# Mutational analysis of a minibinder against Cas2

The target was the CRISPR-associated endoribonuclease Cas2 from Alphaproteobacteria.

Target sequence: MTMSRGTHLYVFAYDIERDRARARVAKLLENDLVRVQKSVFEGRMTPAAARRIAEKIERELAPTDSLRVYAITAQGLDASRSFGMAPIAEKSAFLLF

Starting binder sequence: SIDLEKLGRFLLVIESPRGKVGFYYNLSPYEAIEIAENASEEDARFFLEGYREAYKNPNLSPELRKFVKFIIEKYERKLA

In silico complex, binder last:
Amino acid sequence: MTMSRGTHLYVFAYDIERDRARARVAKLLENDLVRVQKSVFEGRMTPAAARRIAEKIERELAPTDSLRVYAITAQGLDASRSFGMAPIAEKSAFLLF
Amino acid sequence: SIDLEKLGRFLLVIESPRGKVGFYYNLSPYEAIEIAENASEEDARFFLEGYREAYKNPNLSPELRKFVKFIIEKYERKLA
């Protein structure tokens, strides 16, 4: 199969209260993903790869913390919009009309 | 039979065993089928468990319930 088979654009969005845990999670995500907001990272990967990253992050989460992992399909990406300075990573040449 | 055009998009949420992580898949029925057909064995087991949990939701519309049952059976055949 050609490119993208079995992969999605994954969006990792966390809400972590303690500074040290938040910093460790950010550093973990920076290894393989692109930071797009203060607590939001994106990367294309398989579901299994996303699960492995999420497992590492979960170890850093206190009971009041959370991680949401959204999988964006090709159709989902086509429907997505960005406003402001930063375009969506896979559509960096997006034209505004 | 299932009318895939009428069914529309749905949200599949799969929680980690500890419940602190949620995986969110906003899918059309066509995307869900394609994912099932192309899934690795490891990913198929993950999605199958997710759809089995979703099937327990009493609030699924009748048409979505039929689709979830269909997709569960598709994964089960793949893993057989």
């Amino acid at each position: 199969m050609t490119m993208s088979r079995g992969t999605h654009l994954y969006v990792f969005a966390y809400d972590i209260e303690r500074d040290r845990a938040r910093a460790r999670v950010a550093k973990l995500l920076e290894n393989d993903l692109v930071r797009v907001q203060k607590s939001v990272f994106e990367g294309r990967m398989t579901p299994a790869a996303a699960r492995r990253i999420a497992e590492k992050i979960e170890r850093e989460l206190a009971p009041t913390d959370s991680l949401r992992v959204y999988a964006i399909t090709a159709q989902g990406l086509d429907a997505s919009r960005s406003f402001g300075m930063a375009p969506i990573a896979e559509k960096s040449a997006f034209l505004l009309f | 039979s299932i009318d895939l055009e009428k069914l529309g998009r749905f949200l599949l949420v799969i929680e980690s065993p500890r419940g602190k992580v949620g995986f969110y898949y906003n899918l059309s029925p066509y995307e869900a089928i394609e994912i099932a057909e192309n899934a690795s064995e490891e990913d198929a087991r993950f999605f199958l468990e997710g759809y089995r949990e979703a099937y327990k939701n009493p609030n699924l519309s009748p048409e979505l319930r039929k689709f979830v049952k269909f997709i569960i059976e598709k994964y089960e055949r793949k893993l057989a």

All structures and binding changes described here were computed, not measured.

1. Mutating K to R at position 20 and R to Y at position 9 left the predicted interaction about the same. Binder loop residue R20 kept the lysine's packing against target E58 and L61 and also reached A62 and P63, while binder Y9 preserved a hydrogen bond to target Q75. The extra reach brought no evident benefit, so the starting design remained the template, the best design so far and the parent of the next variant.

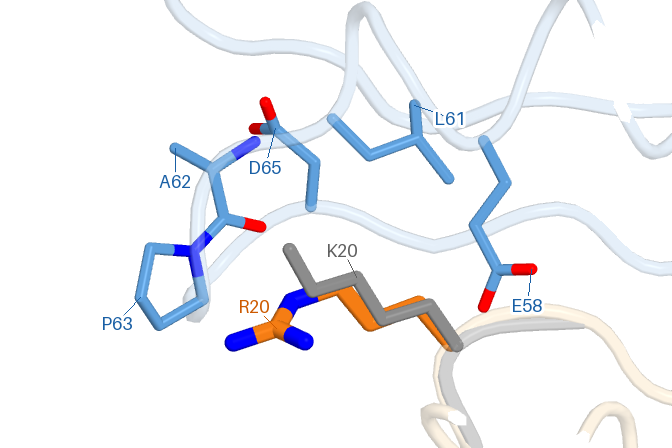
K to R at position 20, with the old side chain in gray, the new one in orange, and target E58, L61, A62, P63 and D65 in blue. Each close-up shows one of several predicted models, with close polar atoms joined by dashes; some don't hold up in repeat predictions, and the text doesn't count them.

2. The predicted effect of K to V at position 20 was much weaker binding. Binder K20 had lain against target E58 and L61 and paired its backbone with that of L67. The variant could not be placed reliably on the target, so no contacts explained the loss. It was discarded.

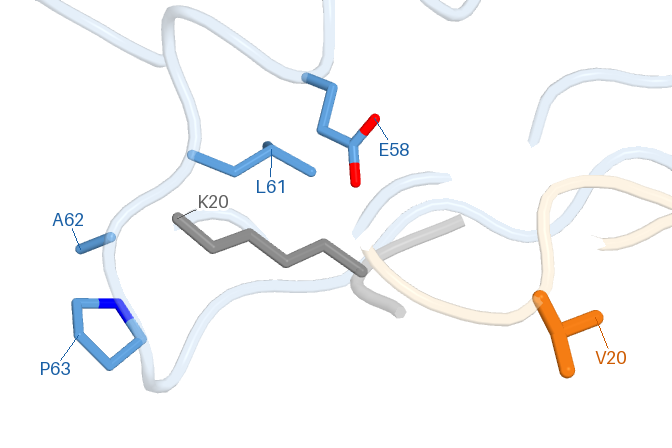
K to V at position 20, laid onto the template's pose beside target E58, L61, A62 and P63.

3. V to Y at position 21 and N to M at position 26 took predicted binding down relative to the template. In the binder's second strand, Y21 added target A54 to the valine's contacts with E58 and L67, while position 26 still only grazed target T73. Nearby, binder R18 traded packing for a salt bridge with target E58, but binder S16 lost its hydrogen bond to that residue and binder K20 its packing on target L61. The larger ring may have disturbed this loop. Neither mutation was kept.

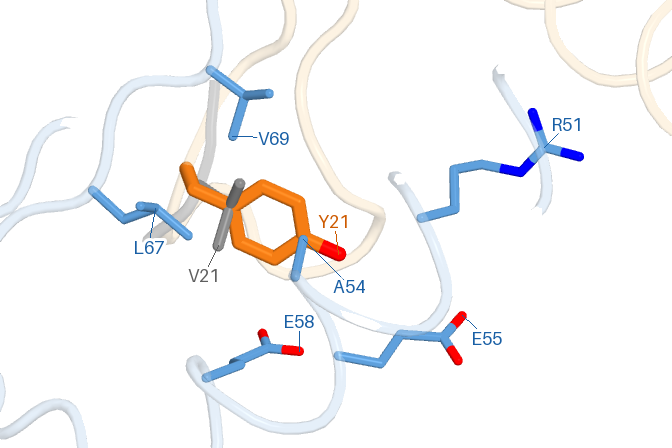
V to Y at position 21, with target A54, E58 and L67.

4. The variant with G to T at position 22 and D to V at position 43 was predicted to bind about as well as the template. Binder T22 retained the strand's backbone hydrogen bonds to target L67 and V69. In the binder's second helix, V43 rested against target P47 and A48 but gave up a hydrogen bond to the A48 backbone and a salt bridge to R51. Either those bonds mattered little or the threonine offset their loss. The template was unchanged.

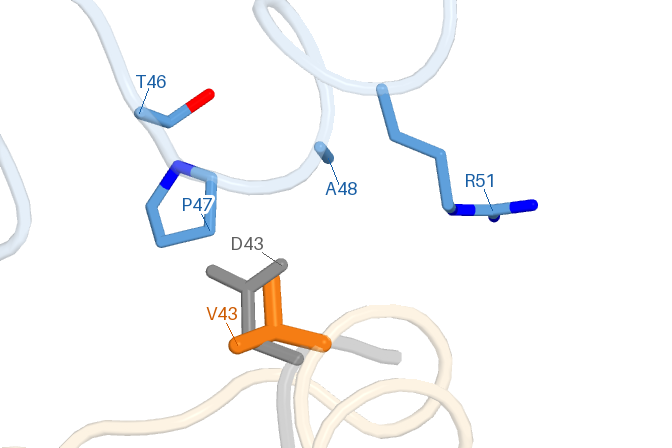
D to V at position 43, with target T46, P47, A48 and R51.

5. With K to G at position 20 and F to L at position 23 in place, predicted binding fell. Binder F23 had covered target R51, A54 and V69, and binder K20 had met target E58 and L61. Both replacements offered less packing surface, and glycine may have loosened the loop, but there was no dependable model of the complex to confirm either idea. The variant was set aside.

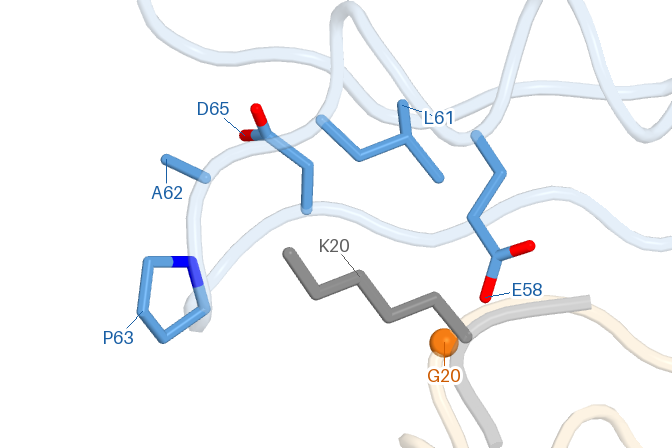
K to G at position 20, with target E58, L61, A62 and P63.

6. Mutating R to L at position 9 and F to D at position 46 weakened the predicted interaction. Binder L9 lost the hydrogen bond to target Q75. In the binder's second helix, D46 formed a salt bridge with target R51, against which the phenylalanine had packed, but binder D43 lost its own bridge to that arginine. The new charge thus seemed merely to replace an existing pairing, at the cost of an aromatic ring. The template stood.

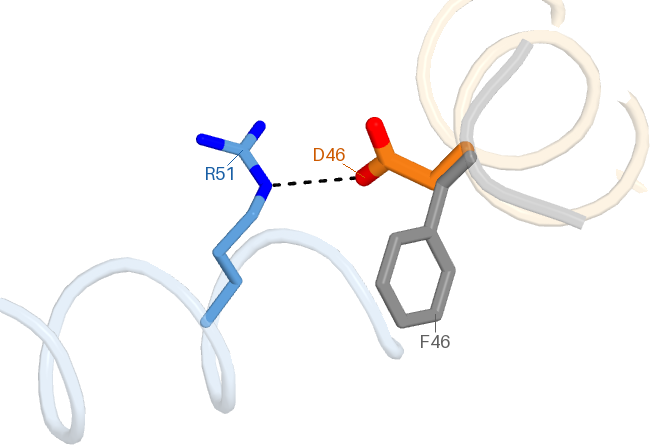
F to D at position 46, with target R51.

7. The expected effect of G to S at position 22 and N to D at position 26 was stronger binding. The contacts did not reveal why: binder S22 made the same backbone bonds to target L67 and V69, and binder D26 remained at the fringe of target T73. Serine is less flexible than glycine and may have steadied the strand, although neither mutation was tested alone. This variant became the template.

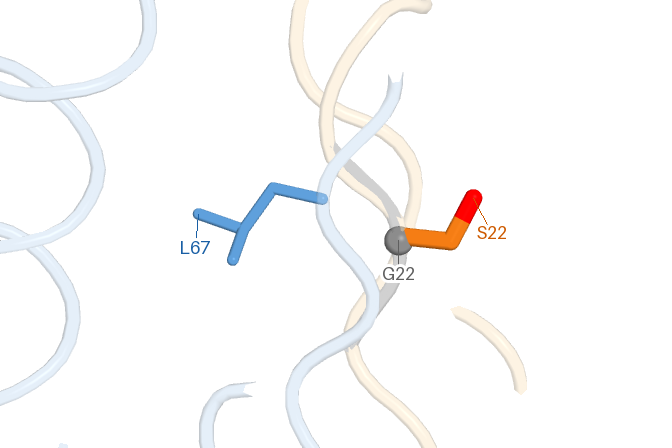
G to S at position 22, with target L67.

8. K to V at position 20 moved predicted binding up relative to the new template. Binder V20 packed against target E58, L61 and now P63, keeping its backbone bond to L67. The lysine's hydrogen bond to the target L61 backbone disappeared, but binder R18 supplied one instead. The same mutation had been very damaging in variant 2, so its effect evidently depended on binder S22, D26 or both. V20 was carried forward.

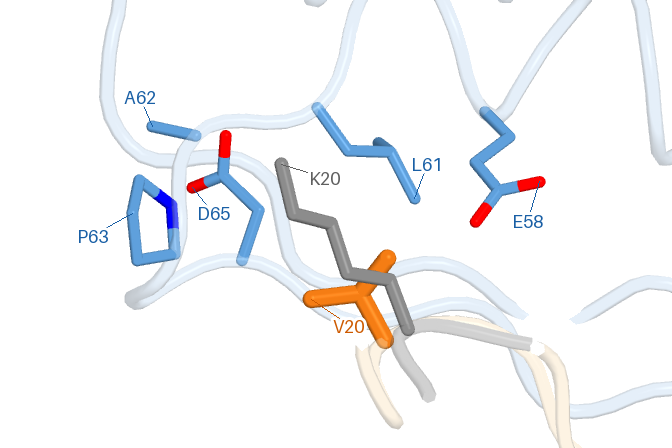
K to V at position 20, with target E58, L61 and P63.

9. The predicted verdict on V to T at position 20 was that it made little difference. Binder T20, similar in shape to valine, retained contact with target P63 and L67 and exchanged packing on E58 and L61 for a hydrogen bond to E58. The trade appeared even, and the template kept valine.

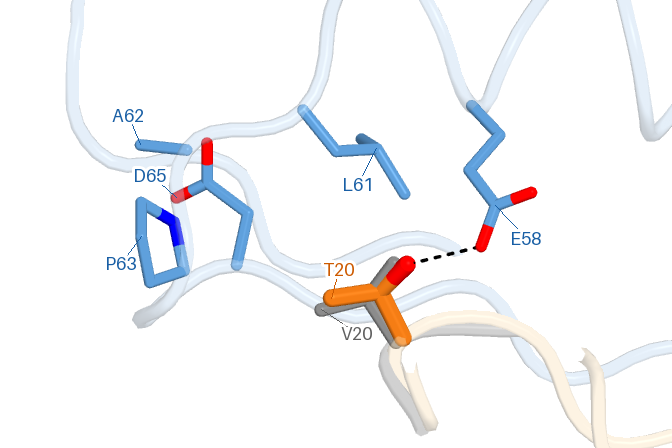
V to T at position 20, with target E58, L61 and P63.

10. With V to K at position 20 and Y to D at position 24 in place, modelled binding fell sharply. Binder K20 resumed its earlier contacts, undoing the change made in variant 8. The ring of binder Y24 had lain across target R68 and Y70, whereas D24 kept the Y70 contact and met R68 through a salt bridge. The size of the drop suggested a cost beyond the reversion, with charge pairing a poor substitute for ring packing. Both mutations were dropped.

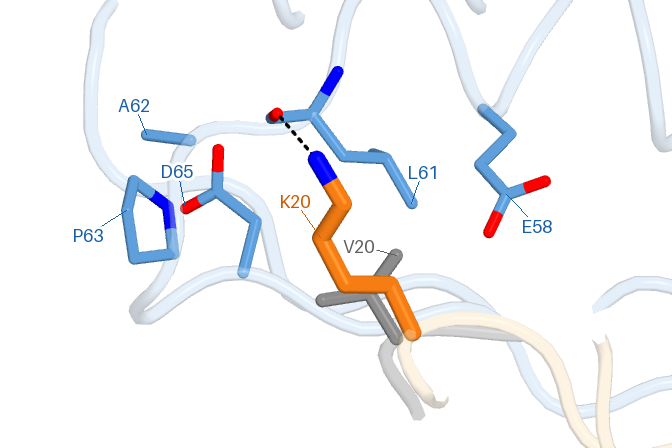
V to K at position 20, with target E58, L61 and P63.

11. Mutating Y to F at position 24 and F to L at position 47 strengthened the predicted interaction. Binder F24 lost the tyrosine's hydrogen bond to target R68 but still packed against R68 and Y70, suggesting that the hydroxyl was dispensable. Binder L47 maintained contact with target P47. Along the same helix, binder F46 now reached that proline too, and binder E49 replaced E42 as the salt-bridge partner of target R51. The smaller leucine may have let the helix settle, but the credit could not be divided. Both mutations entered the template.

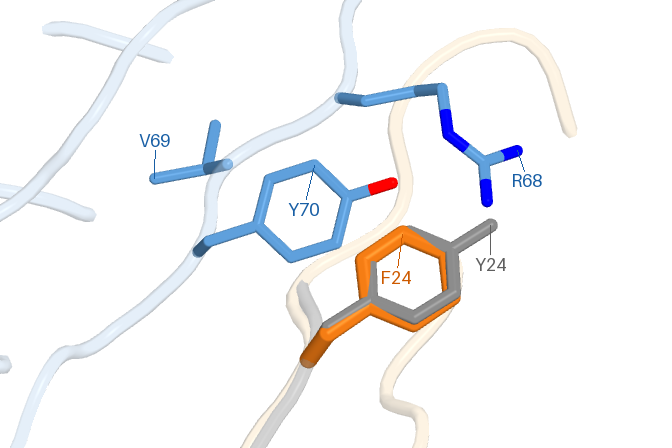
Y to F at position 24, with target R68, V69 and Y70.

12. The computed effect of S to A at position 22 and E to D at position 49 was far weaker binding. Binder S22 had paired with the backbone of target L67 and V69, and binder E49 with the charge of target R51. The shorter aspartate might have fallen short of that arginine, but no trustworthy pose emerged and the cause stayed unresolved. The template was retained.

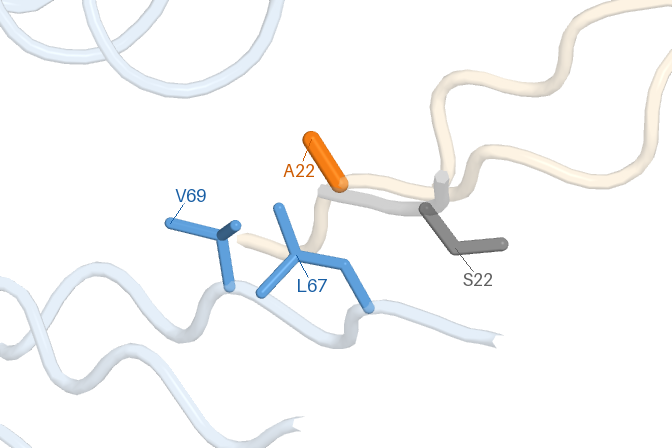
S to A at position 22, laid onto the template's pose beside target L67 and V69.

13. E to D at position 42 and F to D at position 46 sent predicted binding far below that of the template. Binder D42 lost the glutamate's salt bridge to target R52 and scarcely reached A48. Binder D46 still touched target R51, but both it and binder L47 lost contact with target P47. As in variant 6, aspartate at position 46 accompanied a decline, though again alongside another mutation. The variant was rejected.

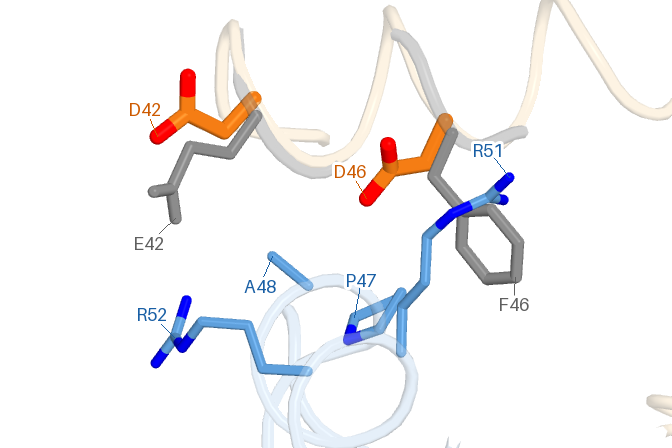
F to D at position 46 and E to D at position 42, with target P47, A48, R51 and R52.

14. The variant with Y to N at position 25 was predicted to be severely impaired. Binder strand residue Y25 had hydrogen-bonded to target Y10 and packed against Y10 and A71, whereas asparagine only brushed A71 and T73. Binder E31 also lost its hydrogen bond to target T73, and binder L47 its contact with target P47. A short polar side chain apparently lacked the necessary reach and surface, so tyrosine stayed.

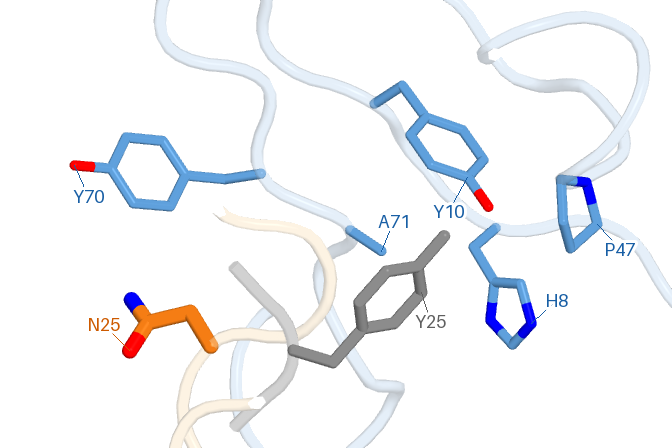
Y to N at position 25, with target H8, Y10, P47 and A71.

15. With F to E at position 23 in place, predicted binding dropped steeply. From the binder strand, F23 had spanned target helix residues A50, R51 and A54 as well as strand residue V69. Glutamate retained only V69, and binder L47 lost target P47. No salt bridge to target R51 appeared, which suggested that this patch favored nonpolar bulk despite the nearby charge. Phenylalanine was kept.

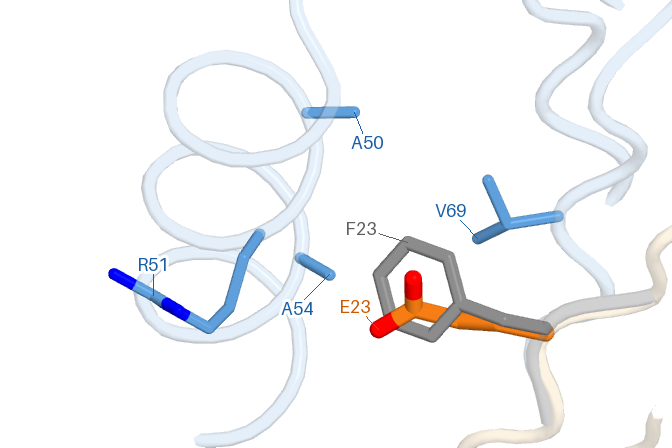
F to E at position 23, with target A50, R51, A54 and V69.

16. Mutating S to F at position 22 and E to W at position 49 greatly weakened the predicted interaction. Binder F22 packed against target A50 and V69 but lost the backbone hydrogen bonds to L67 and V69. Binder W49 forfeited the salt bridge to target R51 and found no stable partner. The added bulk probably disrupted strand pairing, although the lost charge could also have contributed. Neither mutation was adopted.

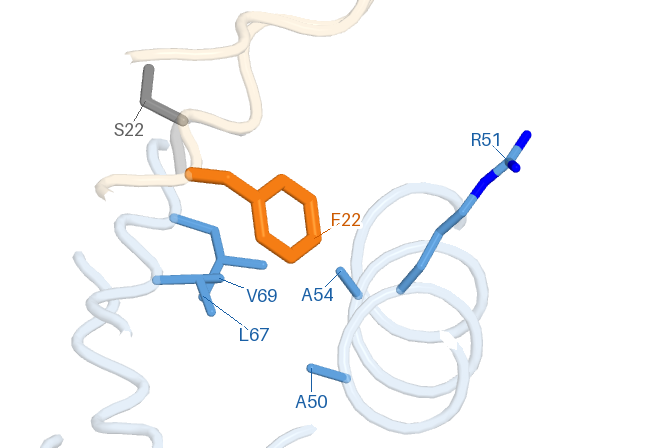
S to F at position 22, with target A50, L67 and V69.

17. The expected result of F to H at position 24 and I to M at position 35 was neither stronger nor weaker binding. Binder H24 kept its backbone bonds to target V69 and A71 and its packing on Y70, though not on R68. In the binder's first helix, M35 met target H8 as isoleucine had, and elsewhere binder R18 gained a salt bridge to target E58. Histidine's flat ring seemed an adequate substitute in this combination, but the template did not change.

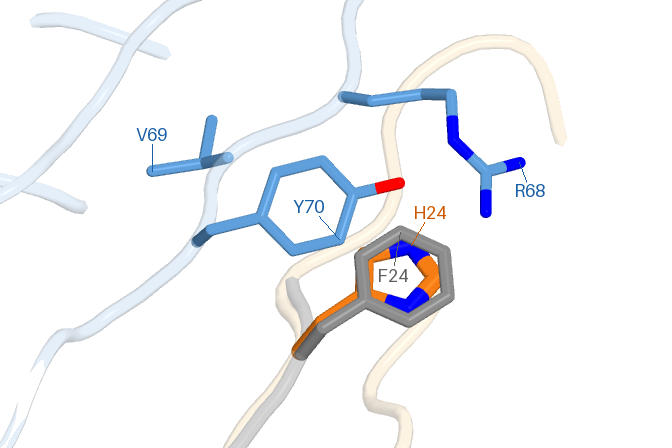
F to H at position 24, with target R68, V69 and Y70.

18. D to Y at position 43 and L to I at position 47 brought predicted binding far down from the template. Binder Y43 gained a hydrogen bond to target H8 but lost the one to the A48 backbone, and binder I47 no longer held target P47. Also lost were the packing of binder Y25 on target Y10, that of binder F46 on target P47, and the salt bridge from binder E49 to target R51. Such widespread losses suggested that the larger ring, the altered branching or both had displaced the second helix. The variant was discarded.

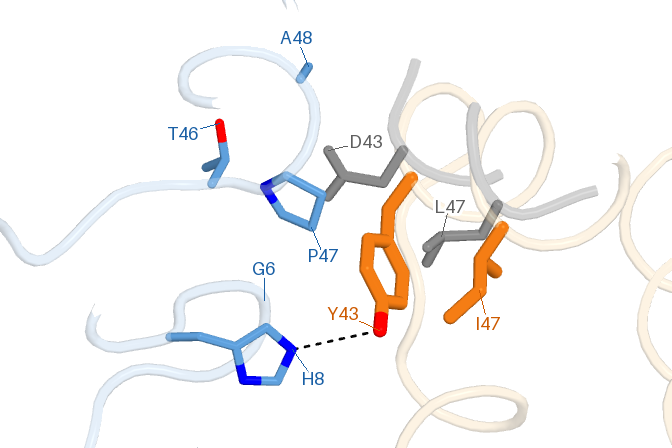
D to Y at position 43 and L to I at position 47, with target H8, P47 and A48.

The best design was variant 11, predicted to bind far better than the starting design and with a confidently modelled interface. It carried K to V at position 20, G to S at position 22, Y to F at position 24, N to D at position 26 and F to L at position 47.

Final binder sequence: SIDLEKLGRFLLVIESPRGVVSFFYDLSPYEAIEIAENASEEDARFLLEGYREAYKNPNLSPELRKFVKFIIEKYERKLA

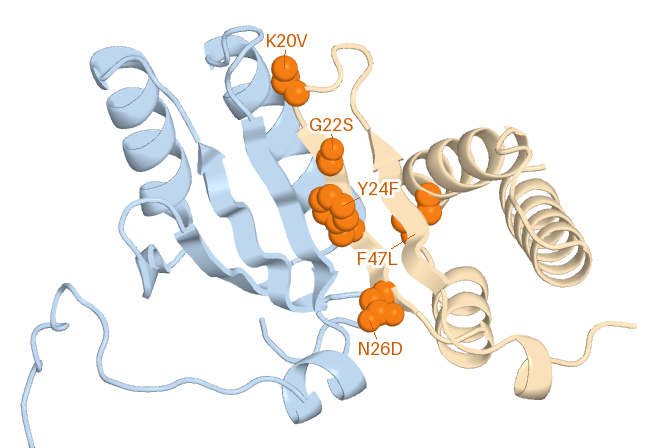
The final complex, with the target in pale blue, the binder in pale orange and the side chains that differ from the start as orange spheres.

The predictions favored a binder whose residues 20 to 24 paired through their backbone with target L67, V69 and A71, supported by aromatic side chains. Binder F23 covered the patch around target A54 and V69, a ring at position 24 lay against target Y70, and binder Y25 reached target Y10. Serine at position 22 was favored together with aspartate at 26, and valine or threonine suited position 20 once that pair was present. On the binder's second helix, the preferred arrangement placed F46 and L47 against target P47, with binder E42 and E49 reaching target R52 and R51, respectively.

The predictions disfavored trading the rings at binder positions 23 and 25 for acidic or short polar side chains. On the less certain evidence of paired mutations, they also disfavored aspartate at 24 or 46, large rings at 21, 22 or 43, and shortening the helix glutamates. Variants that gained a salt bridge while giving up an aromatic side chain were predicted to bind less well.